The binder covered a mixed surface on a DUF6894 domain-containing protein from Rhizobium. One side of the site was helical, the other was made of loops and short stretches of strand, and acidic and basic side chains lay among a few hydrophobic ones. The starting design was a 66-residue minibinder with two helices. All structures and binding effects described here were computed, not measured.

Target sequence: MSLYYFHVVGQKSKIEDLEGTDCADLGAATAEAIANARDLMAHAIRQGRDRSSRSIEVRDADGTIVLTVPFRQAISEAE

Starting binder: MSEEAVRAVRRRARLFRKFVRSLVRRMRNRGDDDDDDEDELLEDLLDLMRGLLDALARLIRAAARQ

Backbone model:
Amino acid sequence: MSLYYFHVVGQKSKIEDLEGTDCADLGAATAEAIANARDLMAHAIRQGRDRSSRSIEVRDADGTIVLTVPFRQAISEAE
Amino acid sequence: MSEEAVRAVRRRARLFRKFVRSLVRRMRNRGDDDDDDEDELLEDLLDLMRGLLDALARLIRAAARQ
Repeated sequence: MSLYYFHVVGQKSKIEDLEGTDCADLGAATAEAIANARDLMAHAIRQGRDRSSRSIEVRDADGTIVLTVPFRQAISEAE
Repeated sequence: MSEEAVRAVRRRARLFRKFVRSLVRRMRNRGDDDDDDEDELLEDLLDLMRGLLDALARLIRAAARQ
């Protein structure tokens, strides 16, 4: 289990994850980032807002960026 | 007793809590002169609160059993 931080980054906004979430590995952290992006977009769409230009910036405990997930990629990966 | 419903509530509550902490930090760090960013964060918080309430309602209905 390792602690990962899931920051939400937009053009004019940055929402820092001050707690982090323990994940078994990077694959689990990727799934968490995708789930967060989907939840944020779904809740915003119900209010008529488009948040799809944001990204999840995943950092490890050392502060190193290990993954960036654009919101659009969380829903455009389906075939 | 639905594990999926409990997981949905737990996930949305975690996300909501993280956004609340981010808002409180901005308010304390004197971001008062950047109101546009604060409004966007508040909109996100309201959206997340609605989603959490919907998940809770689904959990309560599942627990009520026919």

Each variant was made from the current lead, the best design up to that point, and compared with it. Residues belong to the binder unless identified as the target's.

## Variant 1

R12M/R14N/S22V/E40Q had a strongly negative predicted effect, leaving no reliable binding pose. On helix 1, R12 and R14 had formed salt bridges with target D39 and E32, respectively, while S22 had only grazed the surface. On helix 2, E40 had paired with target R51 and R54 and hydrogen-bonded to target S13. Removing three charges together plausibly cost too much, but no single substitution could be blamed.

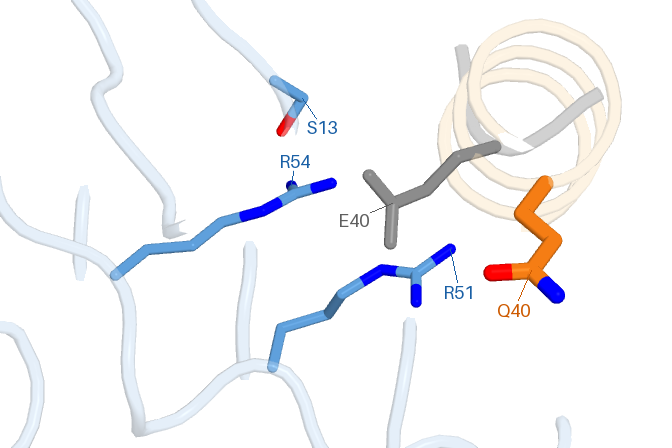
E40Q, overlaid on the earlier design's pose, with the old side chain in gray, the new one in orange and target S13, R51 and R54 in blue. Only one of the repeated predictions is pictured each time, with dashes for its possible hydrogen bonds; the text goes by what most predictions agree on, which may be fewer bonds.

## Variant 2

For R25V/E43W, the predicted effect was negative. R25 had paired with target E16 and rested on target L18; the short valine made no lasting contact. W43 still lay against target R49 but lacked the glutamate's salt bridge to target R51. R21 also lost its bridge to target E19, so the cost may have been spread over several charge pairs.

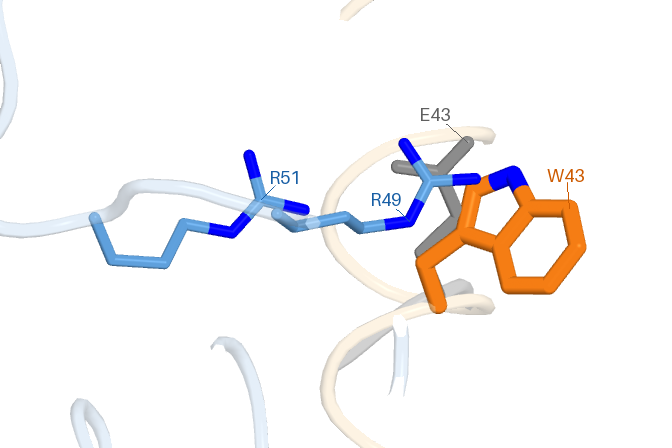
E43W beside target R49 and R51.

## Variant 3

R11F alone produced a strongly negative predicted effect, and the complex could no longer be modelled with confidence. R11, on helix 1, had packed against target A35 and paired with target E32. Phenylalanine offers nonpolar bulk but neither charge nor hydrogen-bond donors, which probably suited this acidic stretch of target helix poorly.

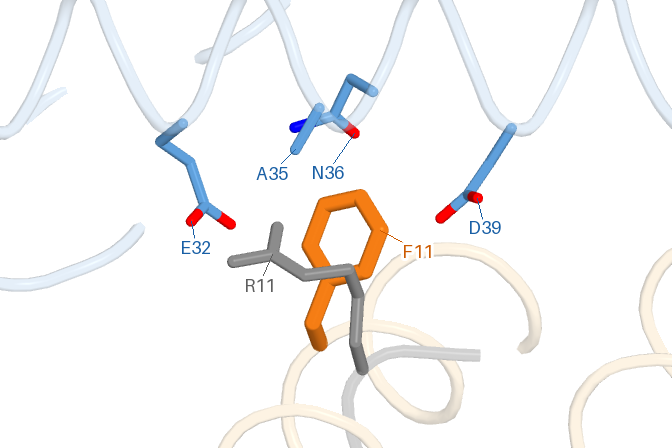
R11F with target E32, A35, N36 and D39.

## Variant 4

The predicted effect of R11K/R12G/R25F/E40K was strongly negative, again without a dependable pose. All four original residues had made salt bridges. Lysine preserved the charge at 11, but glycine and phenylalanine removed the partners of target D39 and E16, and K40 reversed a charge facing target R51 and R54. Their separate costs could not be resolved.

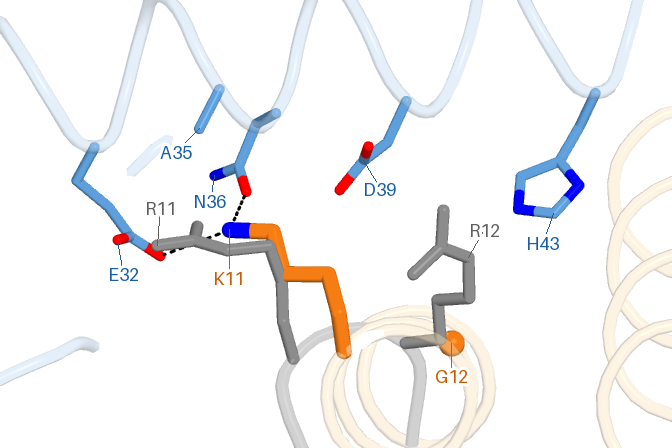
R11K and R12G near target E32, A35, N36, D39 and H43.

## Variant 5

D44R had a strongly negative predicted effect. From helix 2, the aspartate had bridged both R51 and R54 of the target, and with arginine there no credible pose emerged. A long cation facing two others would be expected to repel them, suggesting that the acid at 44 anchored this side of the interface.

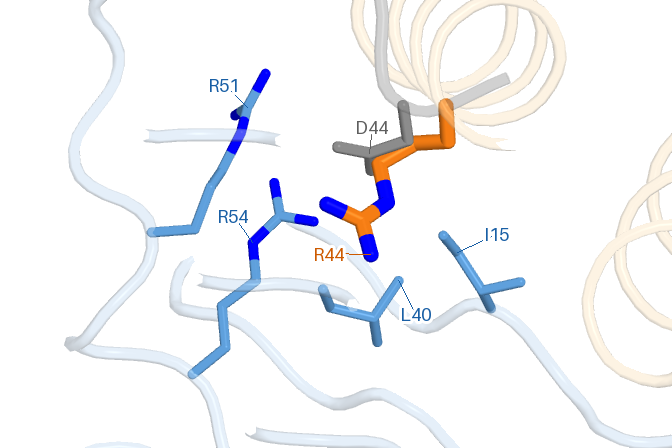
D44R with target I15, L40, R51 and R54.

## Variant 6

With E40K alone, the predicted effect was neutral, and the lead stayed. Lysine still packed against target R51 but gave up the salt bridges to target R51 and R54 and the hydrogen bond to target S13. Positions 40 and 44 thus faced the same arginines yet responded very differently to charge reversal. In hindsight, the changes at 40 were unlikely to explain variants 1 and 4 by themselves.

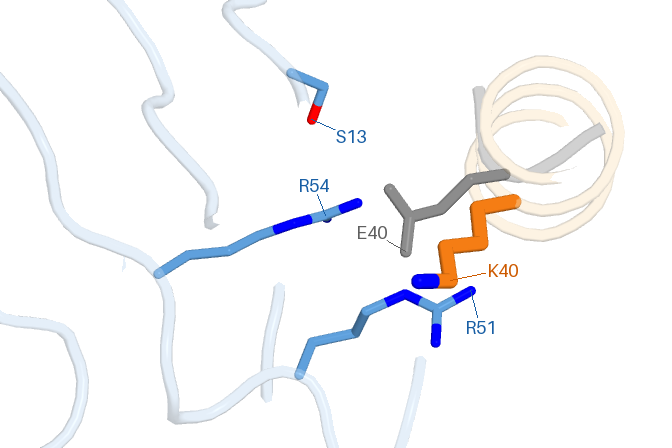
E40K beside target S13, R51 and R54.

## Variant 7

R21M gave a negative predicted effect. The arginine, on helix 1, had lain across target L18 and E19 and formed a salt bridge with the latter. Methionine merely brushed target L18, so a flexible nonpolar chain apparently replaced neither the packing nor the charge.

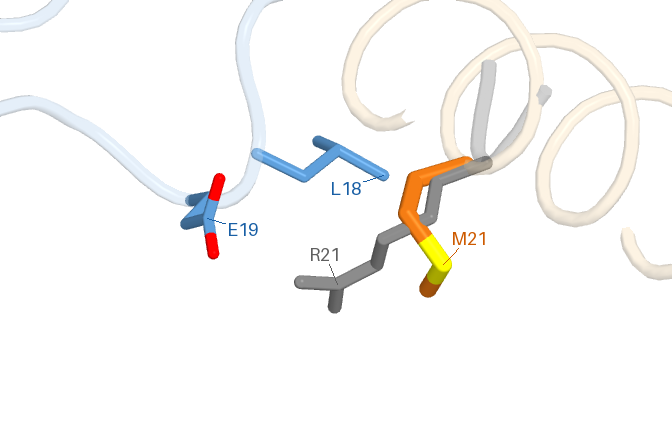
R21M next to target L18 and E19.

## Variant 8

The predicted effect of L41M was neutral. Both side chains reached from helix 2 to pack against target I15, consistent with a position that accepts either of these similarly sized hydrophobic residues. New hydrogen bonds from R11 to target N36 and from S22 to the backbone of target E16 brought no net advantage, and leucine was kept.

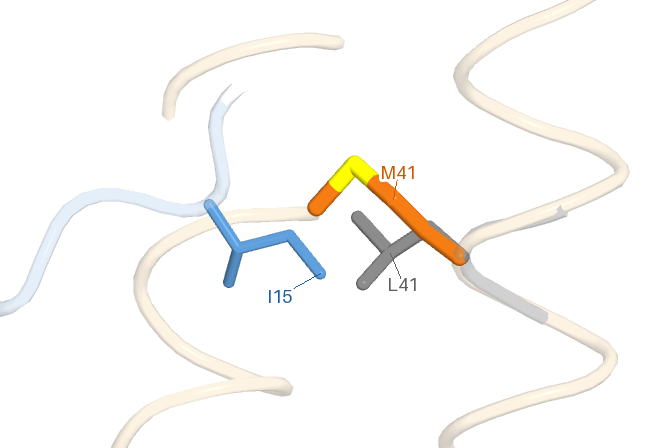
L41M against target I15.

## Variant 9

L46G had a positive predicted effect and became the current lead. Neither residue at this helix 2 position made sustained contact with the target, although R50, one turn along, gained a hydrogen bond to target Q47. Glycine usually destabilizes helices, so any benefit was presumably indirect, perhaps a small adjustment in how the helix sat.

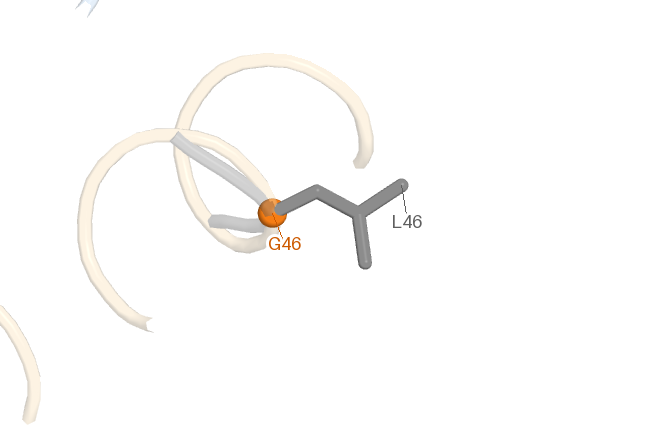
L46G, with no target residue close enough to be drawn.

## Variant 10

For R17K, the predicted effect was neutral, so arginine remained. Lysine preserved the salt bridge from helix 1 to target E19 with less packing, suggesting that either cation could serve. Neighbouring K18 traded its contacts with target D17, E19 and T21 for a hydrogen bond to the backbone of target F6.

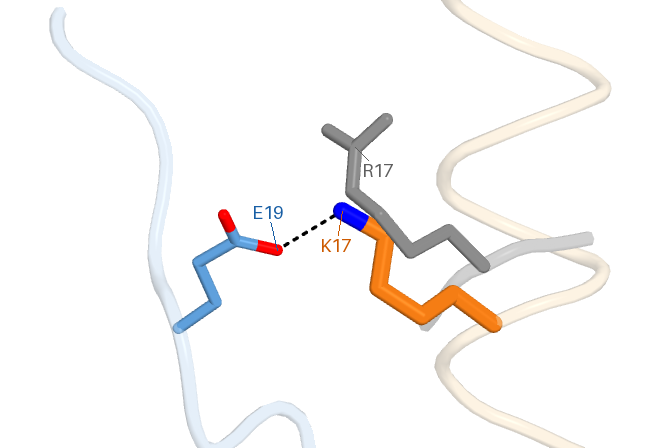
R17K beside target E19.

## Variant 11

K18M/S22T/E43Q/G46M was neutral in its predicted effect and was not carried forward. M18 exchanged the lysine's polar bonds for packing against target I15 and D17, and T22 also settled against target I15. Q43 replaced salt bridges to target R49 and R51 with a hydrogen bond to the latter, while M46 stayed clear of the target. Added packing may have offset the lost charge pairs.

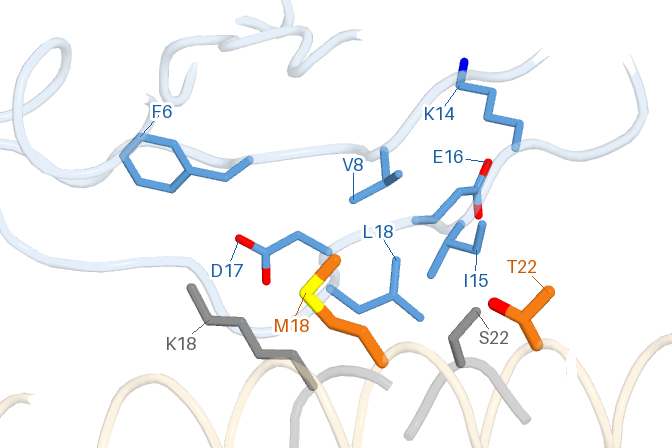
K18M and S22T with target F6, V8 and K14 through L18.

## Variant 12

L48Y had a negative predicted effect. Tyrosine, like leucine, packed from helix 2 against target L40, but F19 lost contact with target V8 and R50 lost its hydrogen bond to target Q47. The larger, more polar ring may have crowded the small hydrophobic centre of the interface.

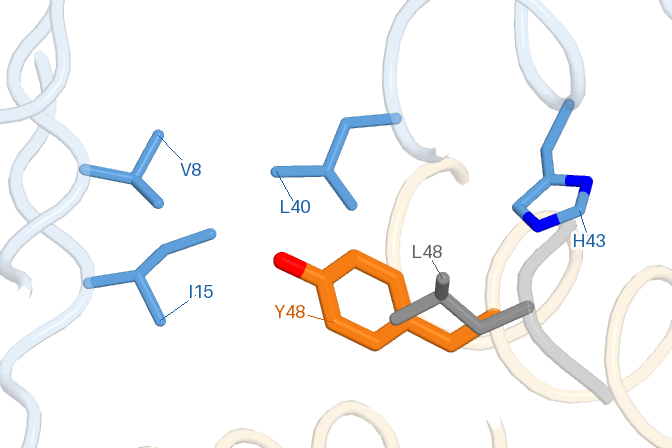
L48Y among target V8, I15, L40 and H43.

## Variant 13

D47H left the lead unchanged, with a neutral predicted effect. The aspartate on helix 2 had packed against target H43 and Q47 and paired with target R49. Histidine lost the salt bridge but lay against all three residues and target A44. Broader packing seemed able to stand in for charge here.

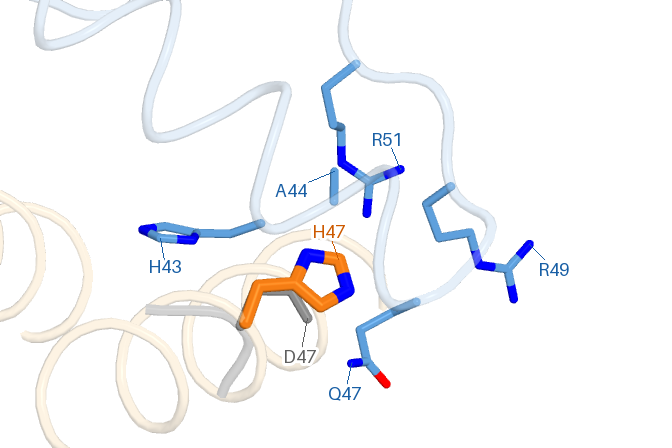
D47H with target H43, A44, Q47, R49 and R51.

## Variant 14

The predicted effect of F19I/R21Y was negative. F19 had reached from helix 1 to target V8, I15 and L40, whereas isoleucine reached only target I15. Y21 packed on target L18 and E19 but offered the glutamate a hydrogen bond in place of a salt bridge. R11 and K18 also lost salt bridges, and the two substitutions could not be judged separately.

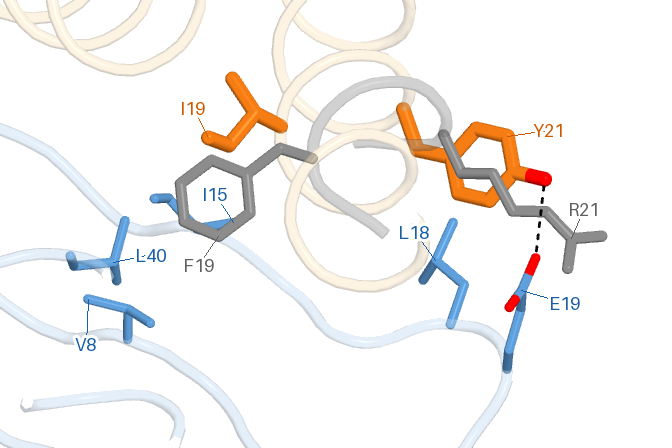
F19I and R21Y with target V8, I15, L18, E19 and L40.

## Variant 15

E43Q/R50L produced a negative predicted effect. As before, Q43 hydrogen-bonded to target R51 but could not form the glutamate's salt bridges. L50 scarcely reached target Q47, with which the arginine had packed and hydrogen-bonded. Removing a positive charge near target R49 evidently did not make up for these losses, though either substitution could have been responsible.

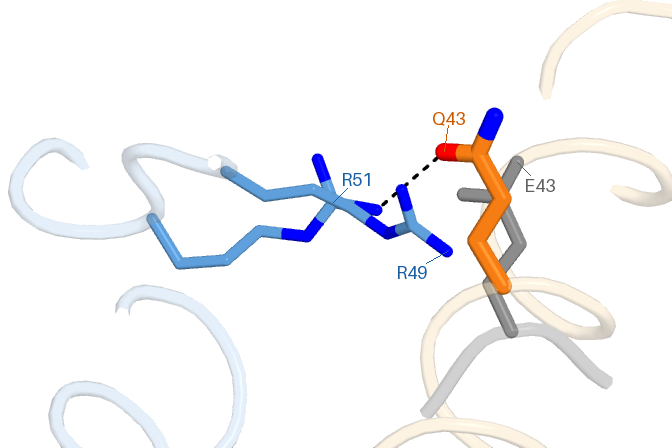
E43Q facing target R49 and R51.

## Variant 16

K18M/F19V/S22E/D32E had a positive predicted effect, and all four substitutions entered the lead. M18 gave up the lysine's polar bonds and lay along target I15, E16 and D17. V19 retained only target I15 of the phenylalanine's three partners, and E22 packed there more closely than serine had. The binder's E32, in its connecting loop, made no persistent contact.

R11 switched from target E32 to target D39, and R14 also let go of target E32. Helix 1 may have reseated around target I15, but no one substitution could take the credit. The result did show that a large ring at 19 was dispensable in this setting.

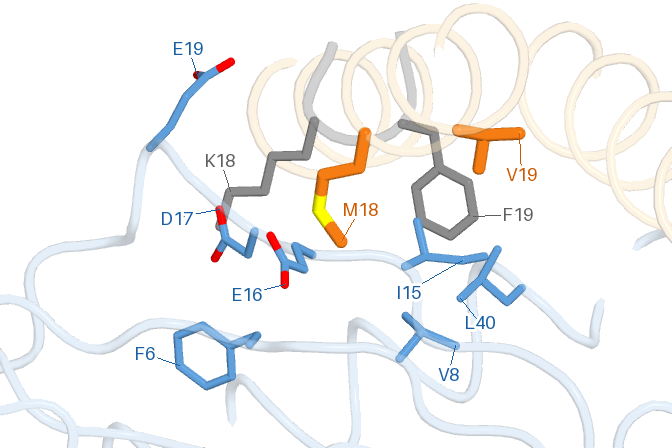
K18M and F19V with target F6, V8, I15, E16, D17, E19 and L40.

## Variant 17

For R26K/D37E/L41V/R50P, the predicted effect was strongly negative. K26 lost the arginine's faint contact with target K12 and S13, and E37 only skimmed target K12, where aspartate had packed. V41 no longer reached target I15, and P50 lost contact with target H43. V19 also came away from target I15. Proline may have distorted helix 2, although the shorter side chain at 41 was another plausible contributor.

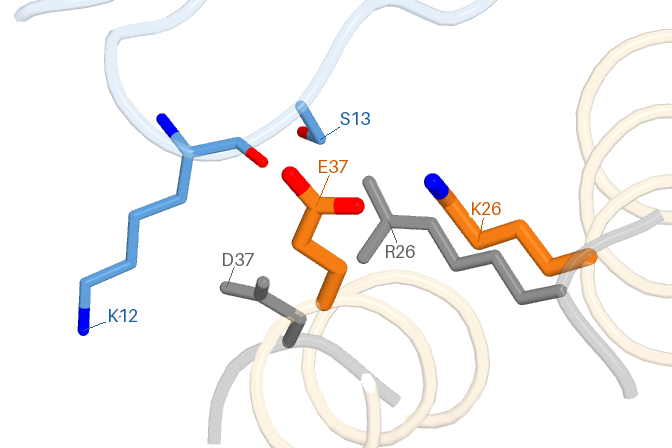
D37E and R26K near target K12 and S13.

## Variant 18

D37V had a positive predicted effect and was adopted. Valine, early in helix 2, packed against target K12 as aspartate had, and R26 gained a hydrogen bond to that residue's backbone. The aspartate had formed no salt bridge there, so a nonpolar group may have been a better match for the hydrocarbon portion of the lysine.

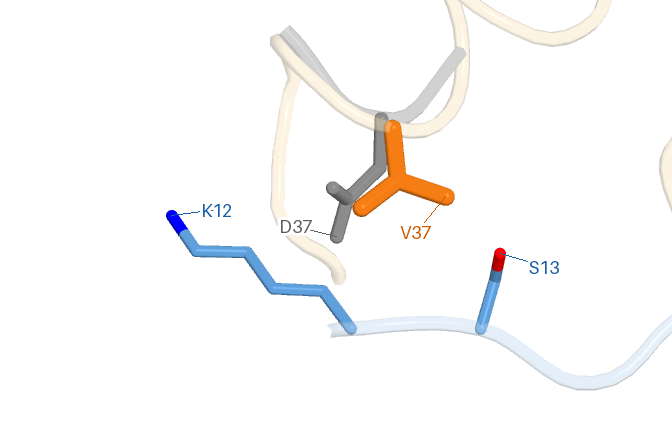
D37V beside target K12 and S13.

## Variant 19

The predicted effect of S2V/I60R was positive, and this variant became the lead. Position 2 lay at the start of helix 1 and position 60 late in helix 2. Neither held a stable contact with the target before or after, so the contacts did not explain the gain.

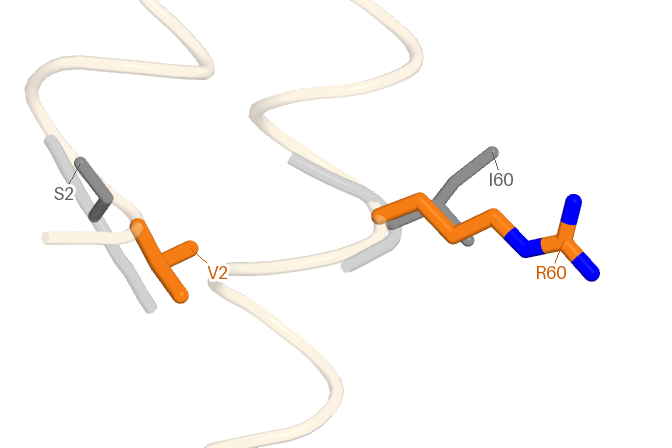
S2V and I60R, with no target residue near enough to be shown.

## The resulting design

Variant 19 was the best design overall, carrying S2V/K18M/F19V/S22E/D32E/D37V/L46G/I60R. Its interface was modelled with confidence, and its predicted binding was far better than that of the starting design.

Final binder: MVEEAVRAVRRRARLFRMVVRELVRRMRNRGEDDDDVEDELLEDLGDLMRGLLDALARLRRAAARQ

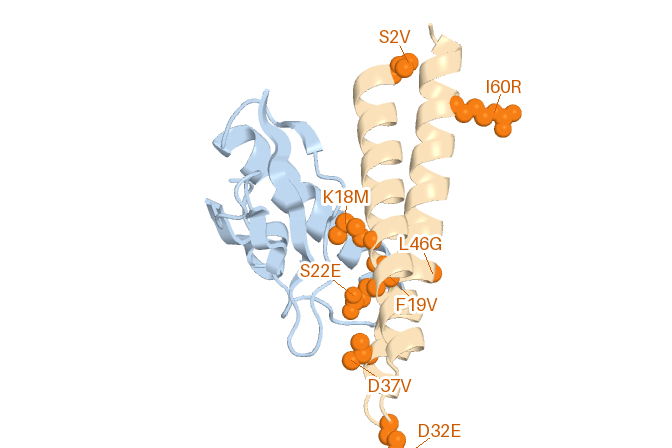
The whole final complex, with the target in pale blue, the binder in pale orange and side chains that differ from the start as orange spheres.

## What the target wants

The predictions favored a compact, mostly nonpolar centre flanked by complementary charges. M18, V19, E22 and L41 gathered around target I15, while L15 and L48 covered target L40. Medium-sized aliphatic residues suited this region: leucine or methionine served at 41, whereas tyrosine at 48 was unfavorable. At the edge, valine at 37 was preferred to aspartate against target K12.

Helix 1 presented cations to the target's acids, ending with R11 and R12 at target D39, R14 at target D17 and R17 at target E19. Single substitutions supported keeping arginine at 11 and 21, although R21 finally retained only its packing on target L18. Helix 2 presented acids to target R49, R51 and R54. D44 had the clearest support, E43 was lost only alongside other changes, and positions 40 and 47 tolerated losing their negative charge.

The predictions argued most firmly against phenylalanine at 11 and arginine at 44. They also counselled caution about removing several salt bridges at once, or combining a proline in helix 2 with a shortened side chain at 41.